User: The target is a TF-B3 domain-containing protein from Citrus.

Target sequence: MPERFKNKIEEMGGSKVVRVIQKQLFWCDTTNQNNRLSIPFKQIENNFLEPEEKQWVVDREKPMENVKLIEPCLNKVTEVTLKKWKMSSTTLNLITTWHKEVLCNAANQLQIGSTVQLYAFRLAHNNNELCFALVNLDLVN

Starting antibody Fv: VH: EVQLQQSGPELVKPGASVKISCKASGYTFTYSSLHWVKQSHGKSLEWVGYTDLEDGSTGYNQKFKSKATLTLDNSSRTAYMELRSLTSEDSAVYYCVRMIETRRGRITFYWGQGTTLTVSS VL: DIKMTQSPSSMYASLGERVTITCKASQGIKNLLSWFQQKPGKSPKTLIYRADYLEDGVPSRFSGSGSGQDYSLTISSLEYEDMGIYYCLQLYSDPLTFGAGTKLELK

Computed backbone of the complex, before any changes:
Amino acid sequence: MPERFKNKIEEMGGSKVVRVIQKQLFWCDTTNQNNRLSIPFKQIENNFLEPEEKQWVVDREKPMENVKLIEPCLNKVTEVTLKKWKMSSTTLNLITTWHKEVLCNAANQLQIGSTVQLYAFRLAHNNNELCFALVNLDLVN
Amino acid sequence: EVQLQQSGPELVKPGASVKISCKASGYTFTYSSLHWVKQSHGKSLEWVGYTDLEDGSTGYNQKFKSKATLTLDNSSRTAYMELRSLTSEDSAVYYCVRMIETRRGRITFYWGQGTTLTVSS
Amino acid sequence: DIKMTQSPSSMYASLGERVTITCKASQGIKNLLSWFQQKPGKSPKTLIYRADYLEDGVPSRFSGSGSGQDYSLTISSLEYEDMGIYYCLQLYSDPLTFGAGTKLELK
Repeated sequence: MPERFKNKIEEMGGSKVVRVIQKQLFWCDTTNQNNRLSIPFKQIENNFLEPEEKQWVVDREKPMENVKLIEPCLNKVTEVTLKKWKMSSTTLNLITTWHKEVLCNAANQLQIGSTVQLYAFRLAHNNNELCFALVNLDLVN
Repeated sequence: EVQLQQSGPELVKPGASVKISCKASGYTFTYSSLHWVKQSHGKSLEWVGYTDLEDGSTGYNQKFKSKATLTLDNSSRTAYMELRSLTSEDSAVYYCVRMIETRRGRITFYWGQGTTLTVSS
Repeated sequence: DIKMTQSPSSMYASLGERVTITCKASQGIKNLLSWFQQKPGKSPKTLIYRADYLEDGVPSRFSGSGSGQDYSLTISSLEYEDMGIYYCLQLYSDPLTFGAGTKLELK
């Protein structure tokens, strides 16, 4: 994780940082209609959900709304919705605001083929709130 | 090797519906989506929509959203496009097209053989 | 929707001639553009991806170039089998949109 992201997470009071996934963005991650970042279960590197959250999102297939995400540019924190999709394979997905607030934010420099890392962390002072940070490894400057 | 096999030609009457199939074969070691394209008068190409072969999600060109329904049968790896309330303007060749994306951002397309739809009284 | 303006709509060219076909997008598409060739009676075939990468098995006389809104496909020395219709496609934004096509005919 880049030092700038560690500092931002620390400033927010964040802890328990784990890498969820490293992946390239595919075309379906970039479309307005799909409006999601796909997190395939088979590619998840570390468990990042607490038992109650896993029951809600994974077992009961309910959305976890208003999850904070630190954008690649660091200048913006947006809220995303975490939701499970079960189709031909099982995925967790960041939806609702993904395309407009994250992908289309030019400061993030996201496009098809960008290599990104998604991190999860906790805000202990705020009831152990789940948060994300998205790193664009191809970001210039 | 990636291969796409579409269902055969269709001759239908106005007002009917038709369901065109596209079976995707070959190994799936890469991320892929399946797209549908309408070719009118042997030239004009229009994107109808897609099905993500990994999670089954779909998207539509708004122009076709009231005309087409895209579905996927996971067990057979067969995608379907249903066209409803057919008119002569729906007469065309319809292609299924597999978009394949690799780790280094290579994006390529494999086209099915096409399905000719003729809507005639 | 991103409009793709492809030029010319048709052309005649001699064997061995250098041929250039252009596509202009109504906004920048960050090189997310593919070129296709459709020979008579056949399905389209990919020639170029991401504006300037040659697809495997495509002859080296084909090349792509461009950036932003302006893109070109070039055939350095036209051959008989190059007759057909050529299309560009942007995949930067949904809906995906094609150029109107360029019919290439031999003199």

Advisor: All structures and binding effects here are computed rather than measured, and could be mistaken.

User: Numbering sequentially along each chain, rate D to T at HC position 55: helps, hurts, or neutral?

Advisor: Helps, and greatly, by prediction. HC D55 forms a salt bridge with target R36, lies against W85 and M87, and bonds to S88 through its backbone. T55 keeps only W85, while HC Y50 and D52 gain hydrogen bonds to target N34. A small, uncharged side chain may suit the tryptophan's surface better and let the loop resettle. This mutant becomes the incumbent.

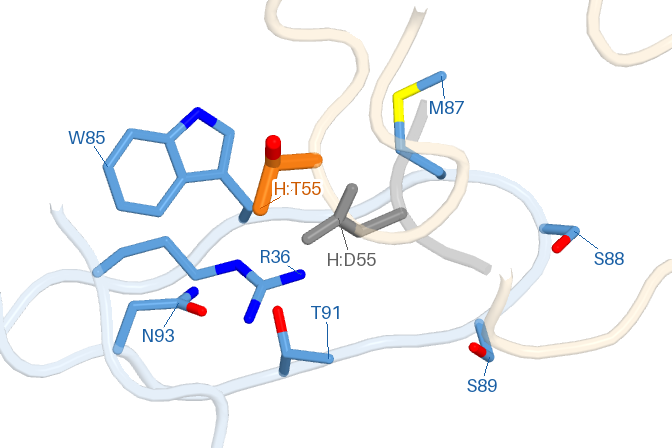
D to T at HC position 55, with the old side chain gray, the new one orange and target residues, including R36, W85 and M87, blue. Here and below, any dashes link polar atoms that lie close in one sampled model; some don't hold up in repeat predictions, and the text doesn't count them.

User: Before I order Y to N at HC position 31, does it hurt binding?

Advisor: No, it is predicted to be essentially neutral. In the incumbent, HC Y31 only grazes target Q43, whereas N31 rests against target F26. The large ring seems dispensable here. The incumbent stays.

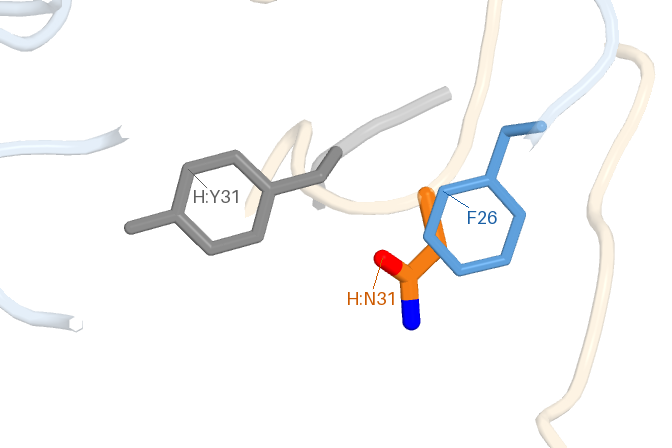
Y to N at HC position 31 beside target F26, with the old binder overlaid on the new pose.

User: Is K to N at LC position 30 a favourable change?

Advisor: No, it is modelled as unfavourable. Both side chains just brush target Q111. The substitution removes a positive charge, but the contacts do not explain the decline.

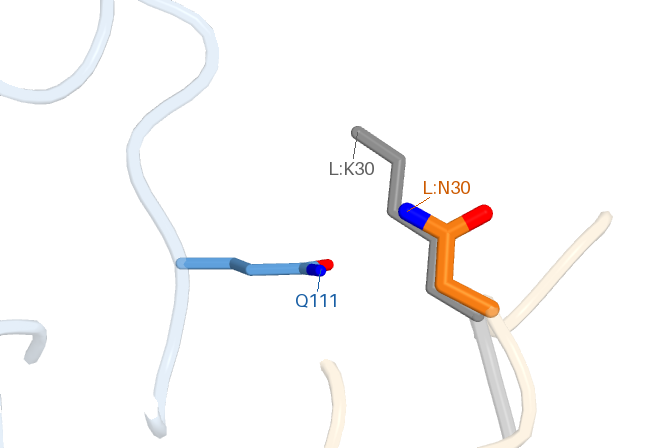
K to N at LC position 30, near target Q111.

User: How does binding shift, if at all, with G to L at HC position 59?

Advisor: Predicted binding shifts sharply downward. HC G59 lightly touches target Q33, and the mutant has no reliable binding pose. Glycine may leave room that the target's loop needs and leucine would fill.

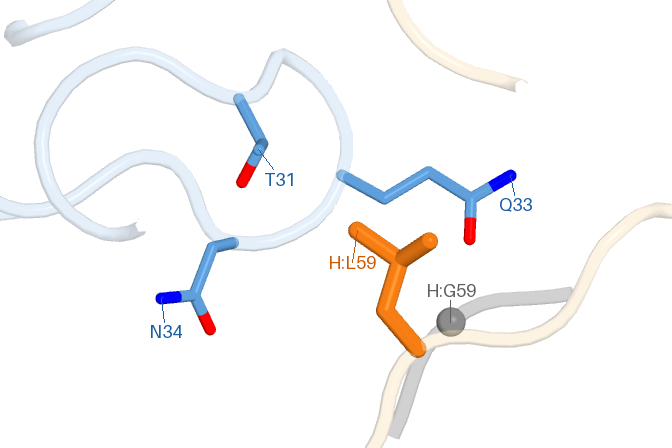
G to L at HC position 59, with target T31, Q33 and N34.

User: Determine whether binding rises after L to F at LC position 96.

Advisor: No, it is expected to fall steeply. LC L96 packs against target W27, and with F96 the antibody cannot be placed with confidence. Phenylalanine is also hydrophobic, so its larger, rigid ring is the likely problem.

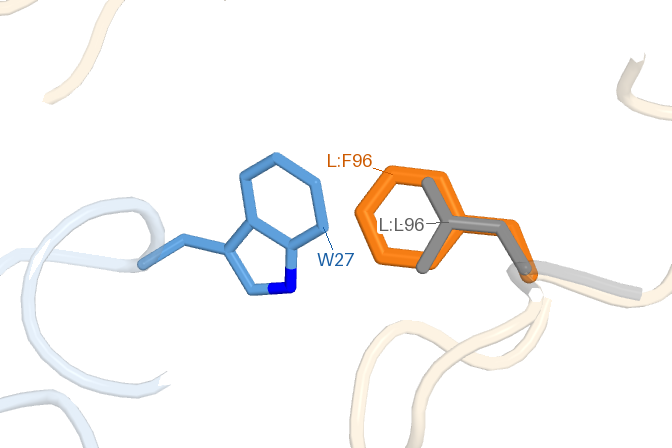
L to F at LC position 96, beside target W27.

User: Rate S to L at HC position 33.

Advisor: Hurts badly, according to the prediction. HC S33 sits just within reach of target W27 and C28, and L33 leaves the pose uncertain. A light contact need not mean spare room, and leucine probably crowds this spot.

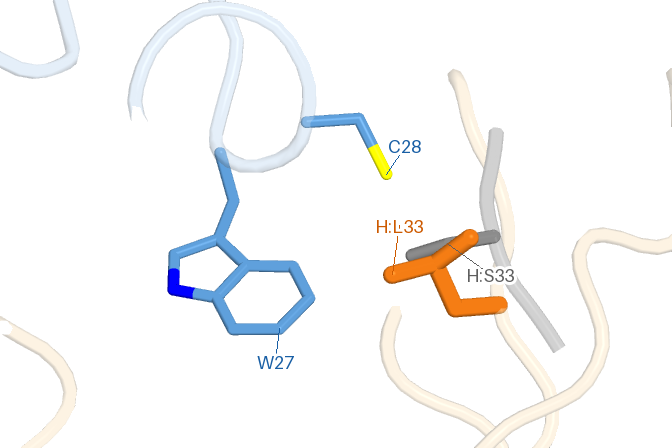
S to L at HC position 33, with target W27 and C28.

User: Before E to Q at HC position 101 goes on the order sheet, does binding suffer?

Advisor: No, it is predicted to improve. HC E101 lies against target F26 and W27 and hydrogen-bonds to the W27 backbone. Q101 keeps F26 and bonds to the backbone of target Q24 instead. HC F29, T30 and Y31 also gain packing against target S88, P40 and K23, respectively. A neutral amide is plausibly easier to bury beside aromatic rings, and it can donate a hydrogen bond to a backbone carbonyl. This is the new incumbent.

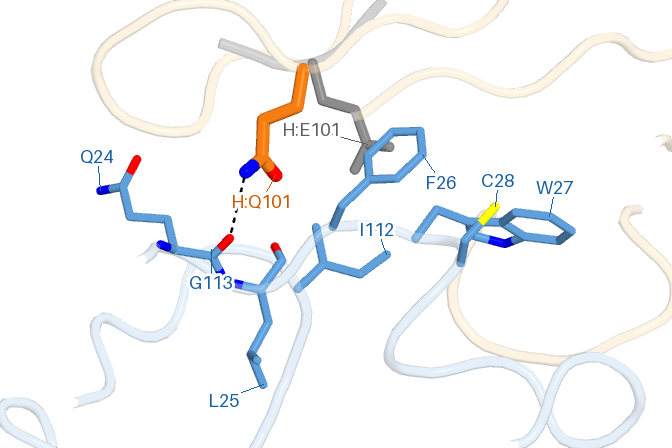
E to Q at HC position 101, with target Q24, F26 and W27 among the residues drawn.

User: Is G to I at HC position 105 favourable?

Advisor: No, the prediction is unfavourable. The backbone of HC G105 hydrogen-bonds to target Q24, while I105 makes no lasting contact. HC E54 also loses its salt bridge to target R36. Branched isoleucine may resist a loop shape that glycine adopts easily.

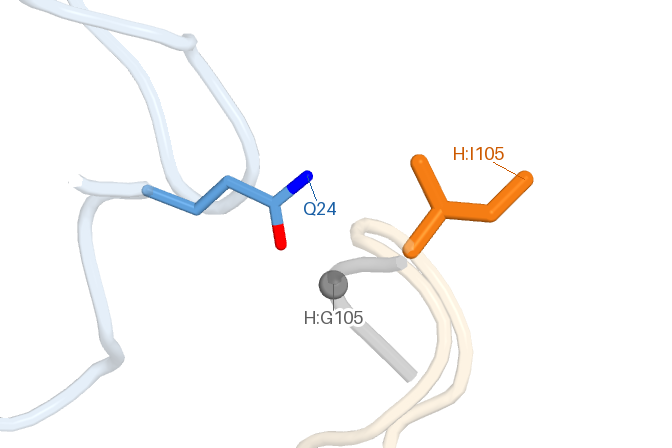
G to I at HC position 105, near target Q24.

User: Which way does binding shift with Y to F at HC position 31?

Advisor: It shifts downward in the model. In the current incumbent, HC Y31 packs against target K23, F26 and Q43 and hydrogen-bonds to Q43. F31 retains only F26. Since asparagine was tolerated earlier, the trouble may be a wholly nonpolar ring at a partly polar site.

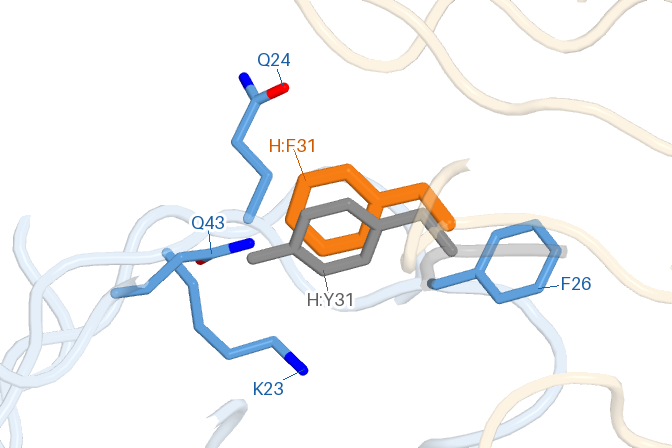
Y to F at HC position 31, with target K23, Q24, F26 and Q43.

User: Determine whether binding rises after R to K at HC position 104 together with L to D at LC position 91.

Advisor: No, predicted binding falls a long way. HC R104 grazes target Q24, and K104 finds no stable contact. LC position 91 stays in faint contact with target W27 and I112. A carboxylate beside those hydrophobic residues could be costly, but this pair cannot assign the blame.

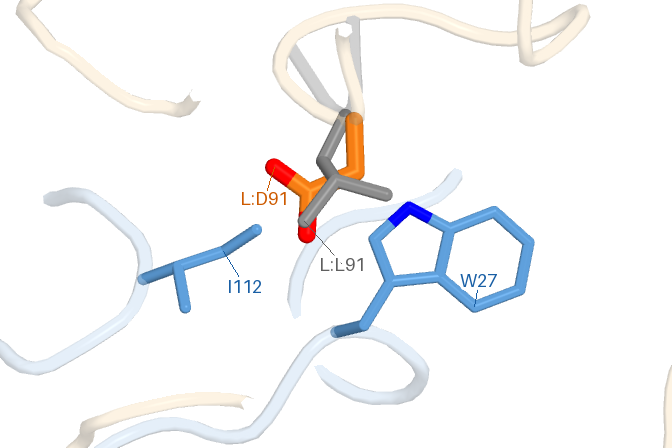
L to D at LC position 91, with target W27 and I112.

User: Rate E to L at HC position 54.

Advisor: Hurts, as modelled. HC E54 makes a salt bridge with target R36, hydrogen-bonds to S38 and packs against T91. L54 keeps T91 and gains backbone bonds to target S88 and S89, but its side chain cannot replace the polar interactions. That suggests this patch prefers an acid.

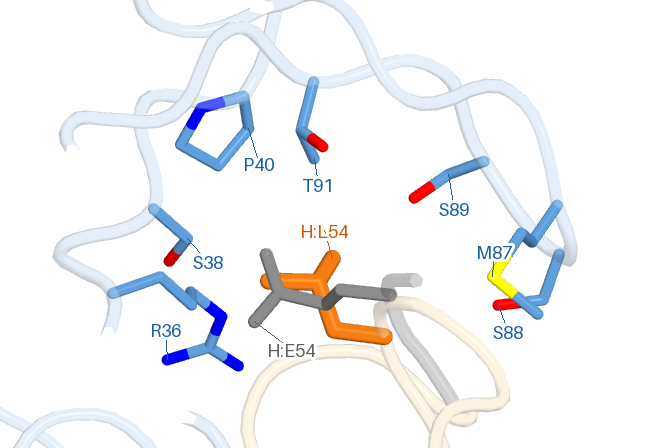
E to L at HC position 54, with target R36, S38 and T91 among the residues drawn.

User: Before I order E to Q at HC position 54 with L to E at LC position 96, does the pair hurt binding?

Advisor: Yes, binding is predicted to suffer heavily. HC Q54 gives up target R36, S38 and T91, making just a backbone bond to S89. LC E96 still lies against target W27, but puts a charge by its ring. Either substitution could be responsible, or both.

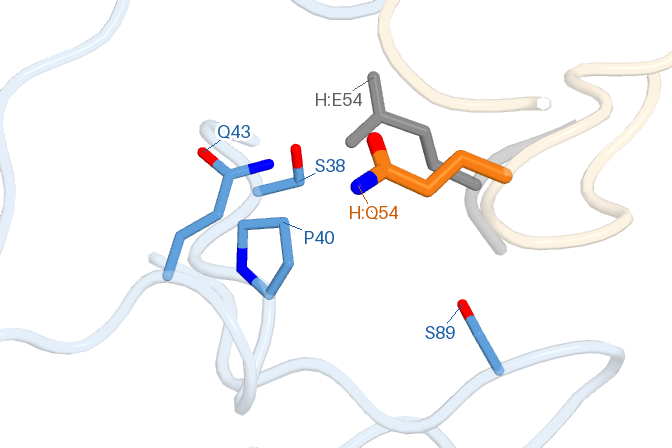
E to Q at HC position 54 with target S38, P40, Q43 and S89, the old binder overlaid on the new pose.

User: Is Y to K at HC position 31, combined with L to I at LC position 96, favourable?

Advisor: No, it is computed to be strongly unfavourable. HC K31 loses the tyrosine's contacts with target K23 and Q43 and scarcely reaches F26. LC I96 still packs against target W27. Lysine might be repelled by target K23, and isoleucine's branching might fit poorly, but their effects are not separated.

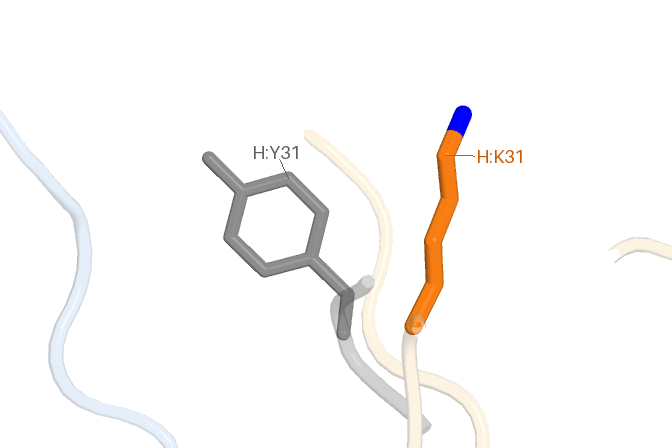
Y to K at HC position 31, with the old binder overlaid on the new pose and no target residue close enough to draw.

User: How does binding shift with Y to N at HC position 31 plus R to K at HC position 104?

Advisor: It is predicted to shift upward. HC N31 trades the tyrosine's packing and hydrogen bond for light contact with target Q24 and F26. Where HC R104 only skimmed target Q24, K104 packs against Q24 and G113, bonds to Q24 through its own backbone, hydrogen-bonds to T115 and the G113 backbone, and forms a salt bridge with D138.

Lysine's compact charged tip may fit this polar site better than arginine's broad one. Still, K104 made none of these contacts in its earlier pairing, and neither substitution appears alone on this background, so the credit goes to the pair. It becomes the incumbent.

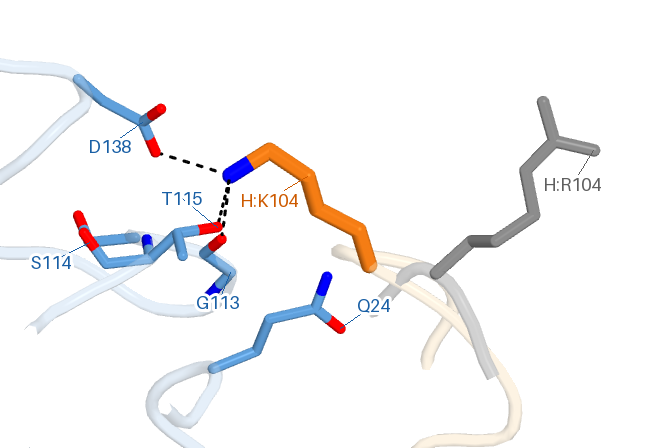
R to K at HC position 104, with target Q24, G113, S114, T115 and D138.

User: Determine whether binding rises after R to G at HC position 103.

Advisor: No, it stays about flat in the prediction. Either residue makes only marginal contact with target Q24, so the arginine side chain appears to contribute little. The incumbent stays.

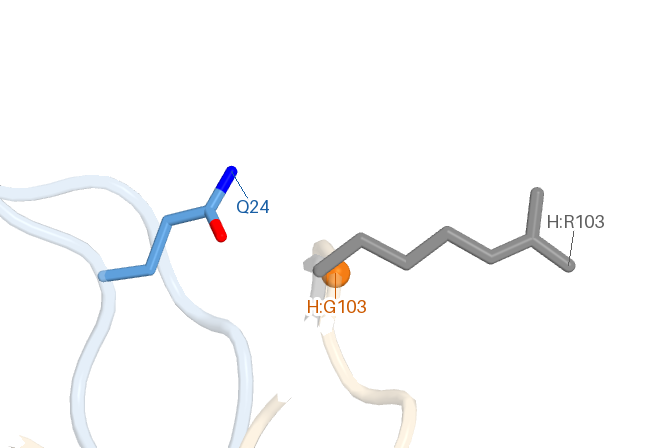
R to G at HC position 103, near target Q24.

User: Rate D to W at HC position 52.

Advisor: Hurts severely, the model indicates. HC D52 packs against target C28 and N34, hydrogen-bonds to N34 and forms a salt bridge with R36. W52 lies against target F26 and C28 but loses the polar interactions, and HC Y50 loses its packing and backbone bond with N34. Aromatic bulk seems a poor replacement for a small acid here.

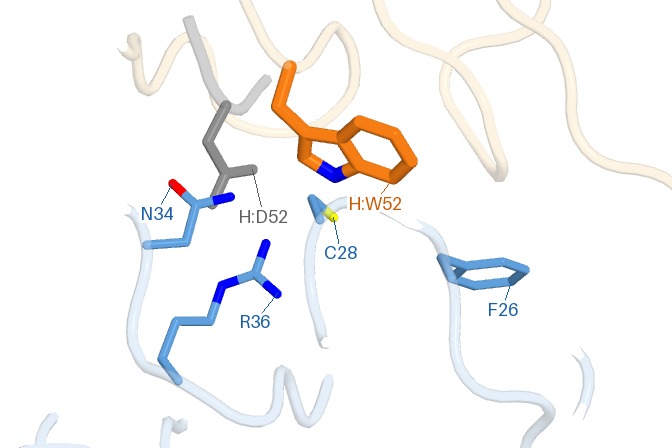
D to W at HC position 52, with target F26, C28, N34 and R36.

User: Before I order R to K at HC position 106, does it hurt binding?

Advisor: Yes, binding is expected to suffer. Neither residue holds a contact with the target, yet HC K104 loses its hydrogen bonds to target G113 and T115. HC R106 may help indirectly by supporting the loop's shape.

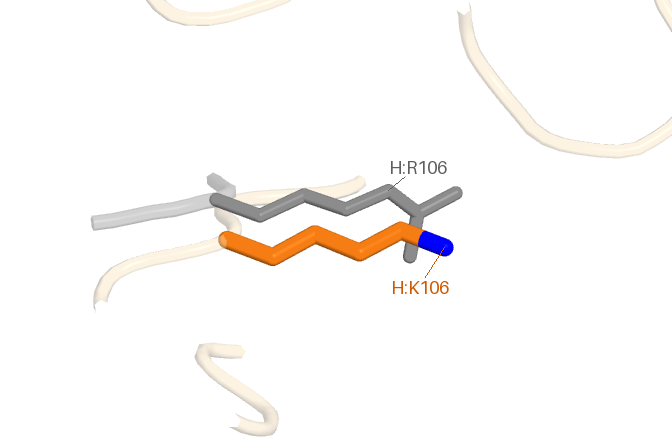
R to K at HC position 106, with no target residue close enough to draw.

User: Which design comes out best, and what does this target want?

Advisor: The best carries four HC substitutions: Y to N at position 31, D to T at position 55, E to Q at position 101 and R to K at position 104. Its predicted binding is far better than the starting design's, with a confidently modelled interface.

Final design: VH: EVQLQQSGPELVKPGASVKISCKASGYTFTNSSLHWVKQSHGKSLEWVGYTDLETGSTGYNQKFKSKATLTLDNSSRTAYMELRSLTSEDSAVYYCVRMIQTRKGRITFYWGQGTTLTVSS VL: DIKMTQSPSSMYASLGERVTITCKASQGIKNLLSWFQQKPGKSPKTLIYRADYLEDGVPSRFSGSGSGQDYSLTISSLEYEDMGIYYCLQLYSDPLTFGAGTKLELK

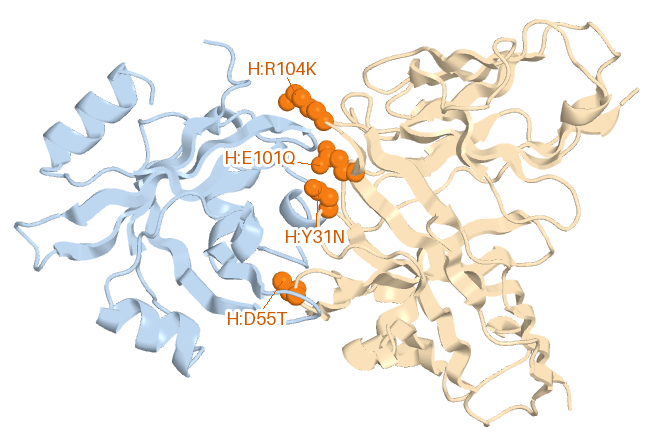
The whole final complex, with the target pale blue, the binder pale orange and side chains that differ from the start as orange spheres.

The predictions favour close, largely hydrophobic packing around target F26 and W27. HC H35, W47, Y50 and M99 and LC L96 surround W27, while HC S33, M99, Q101 and I107 meet F26. Neutral glutamine is preferred to glutamate at HC position 101, and every mutant replacing LC L96 fares much worse, though only phenylalanine appears alone.

Nearby, the predictions favour acids at HC positions 52 and 54 facing target R36, hydrogen bonds from HC Y50 and D52 to target N34, and uncharged HC T55 against target W85. HC K104, paired with N31, reaches the polar site formed by target Q24, G113, T115 and D138.

They argue against bulk at HC positions 33, 52, 59 and 105, against phenylalanine at HC position 31, and possibly against acids beside target W27. Little contact does not make a position free to change: HC R103 tolerates glycine, but LC K30 and HC R106 are predicted to be better kept.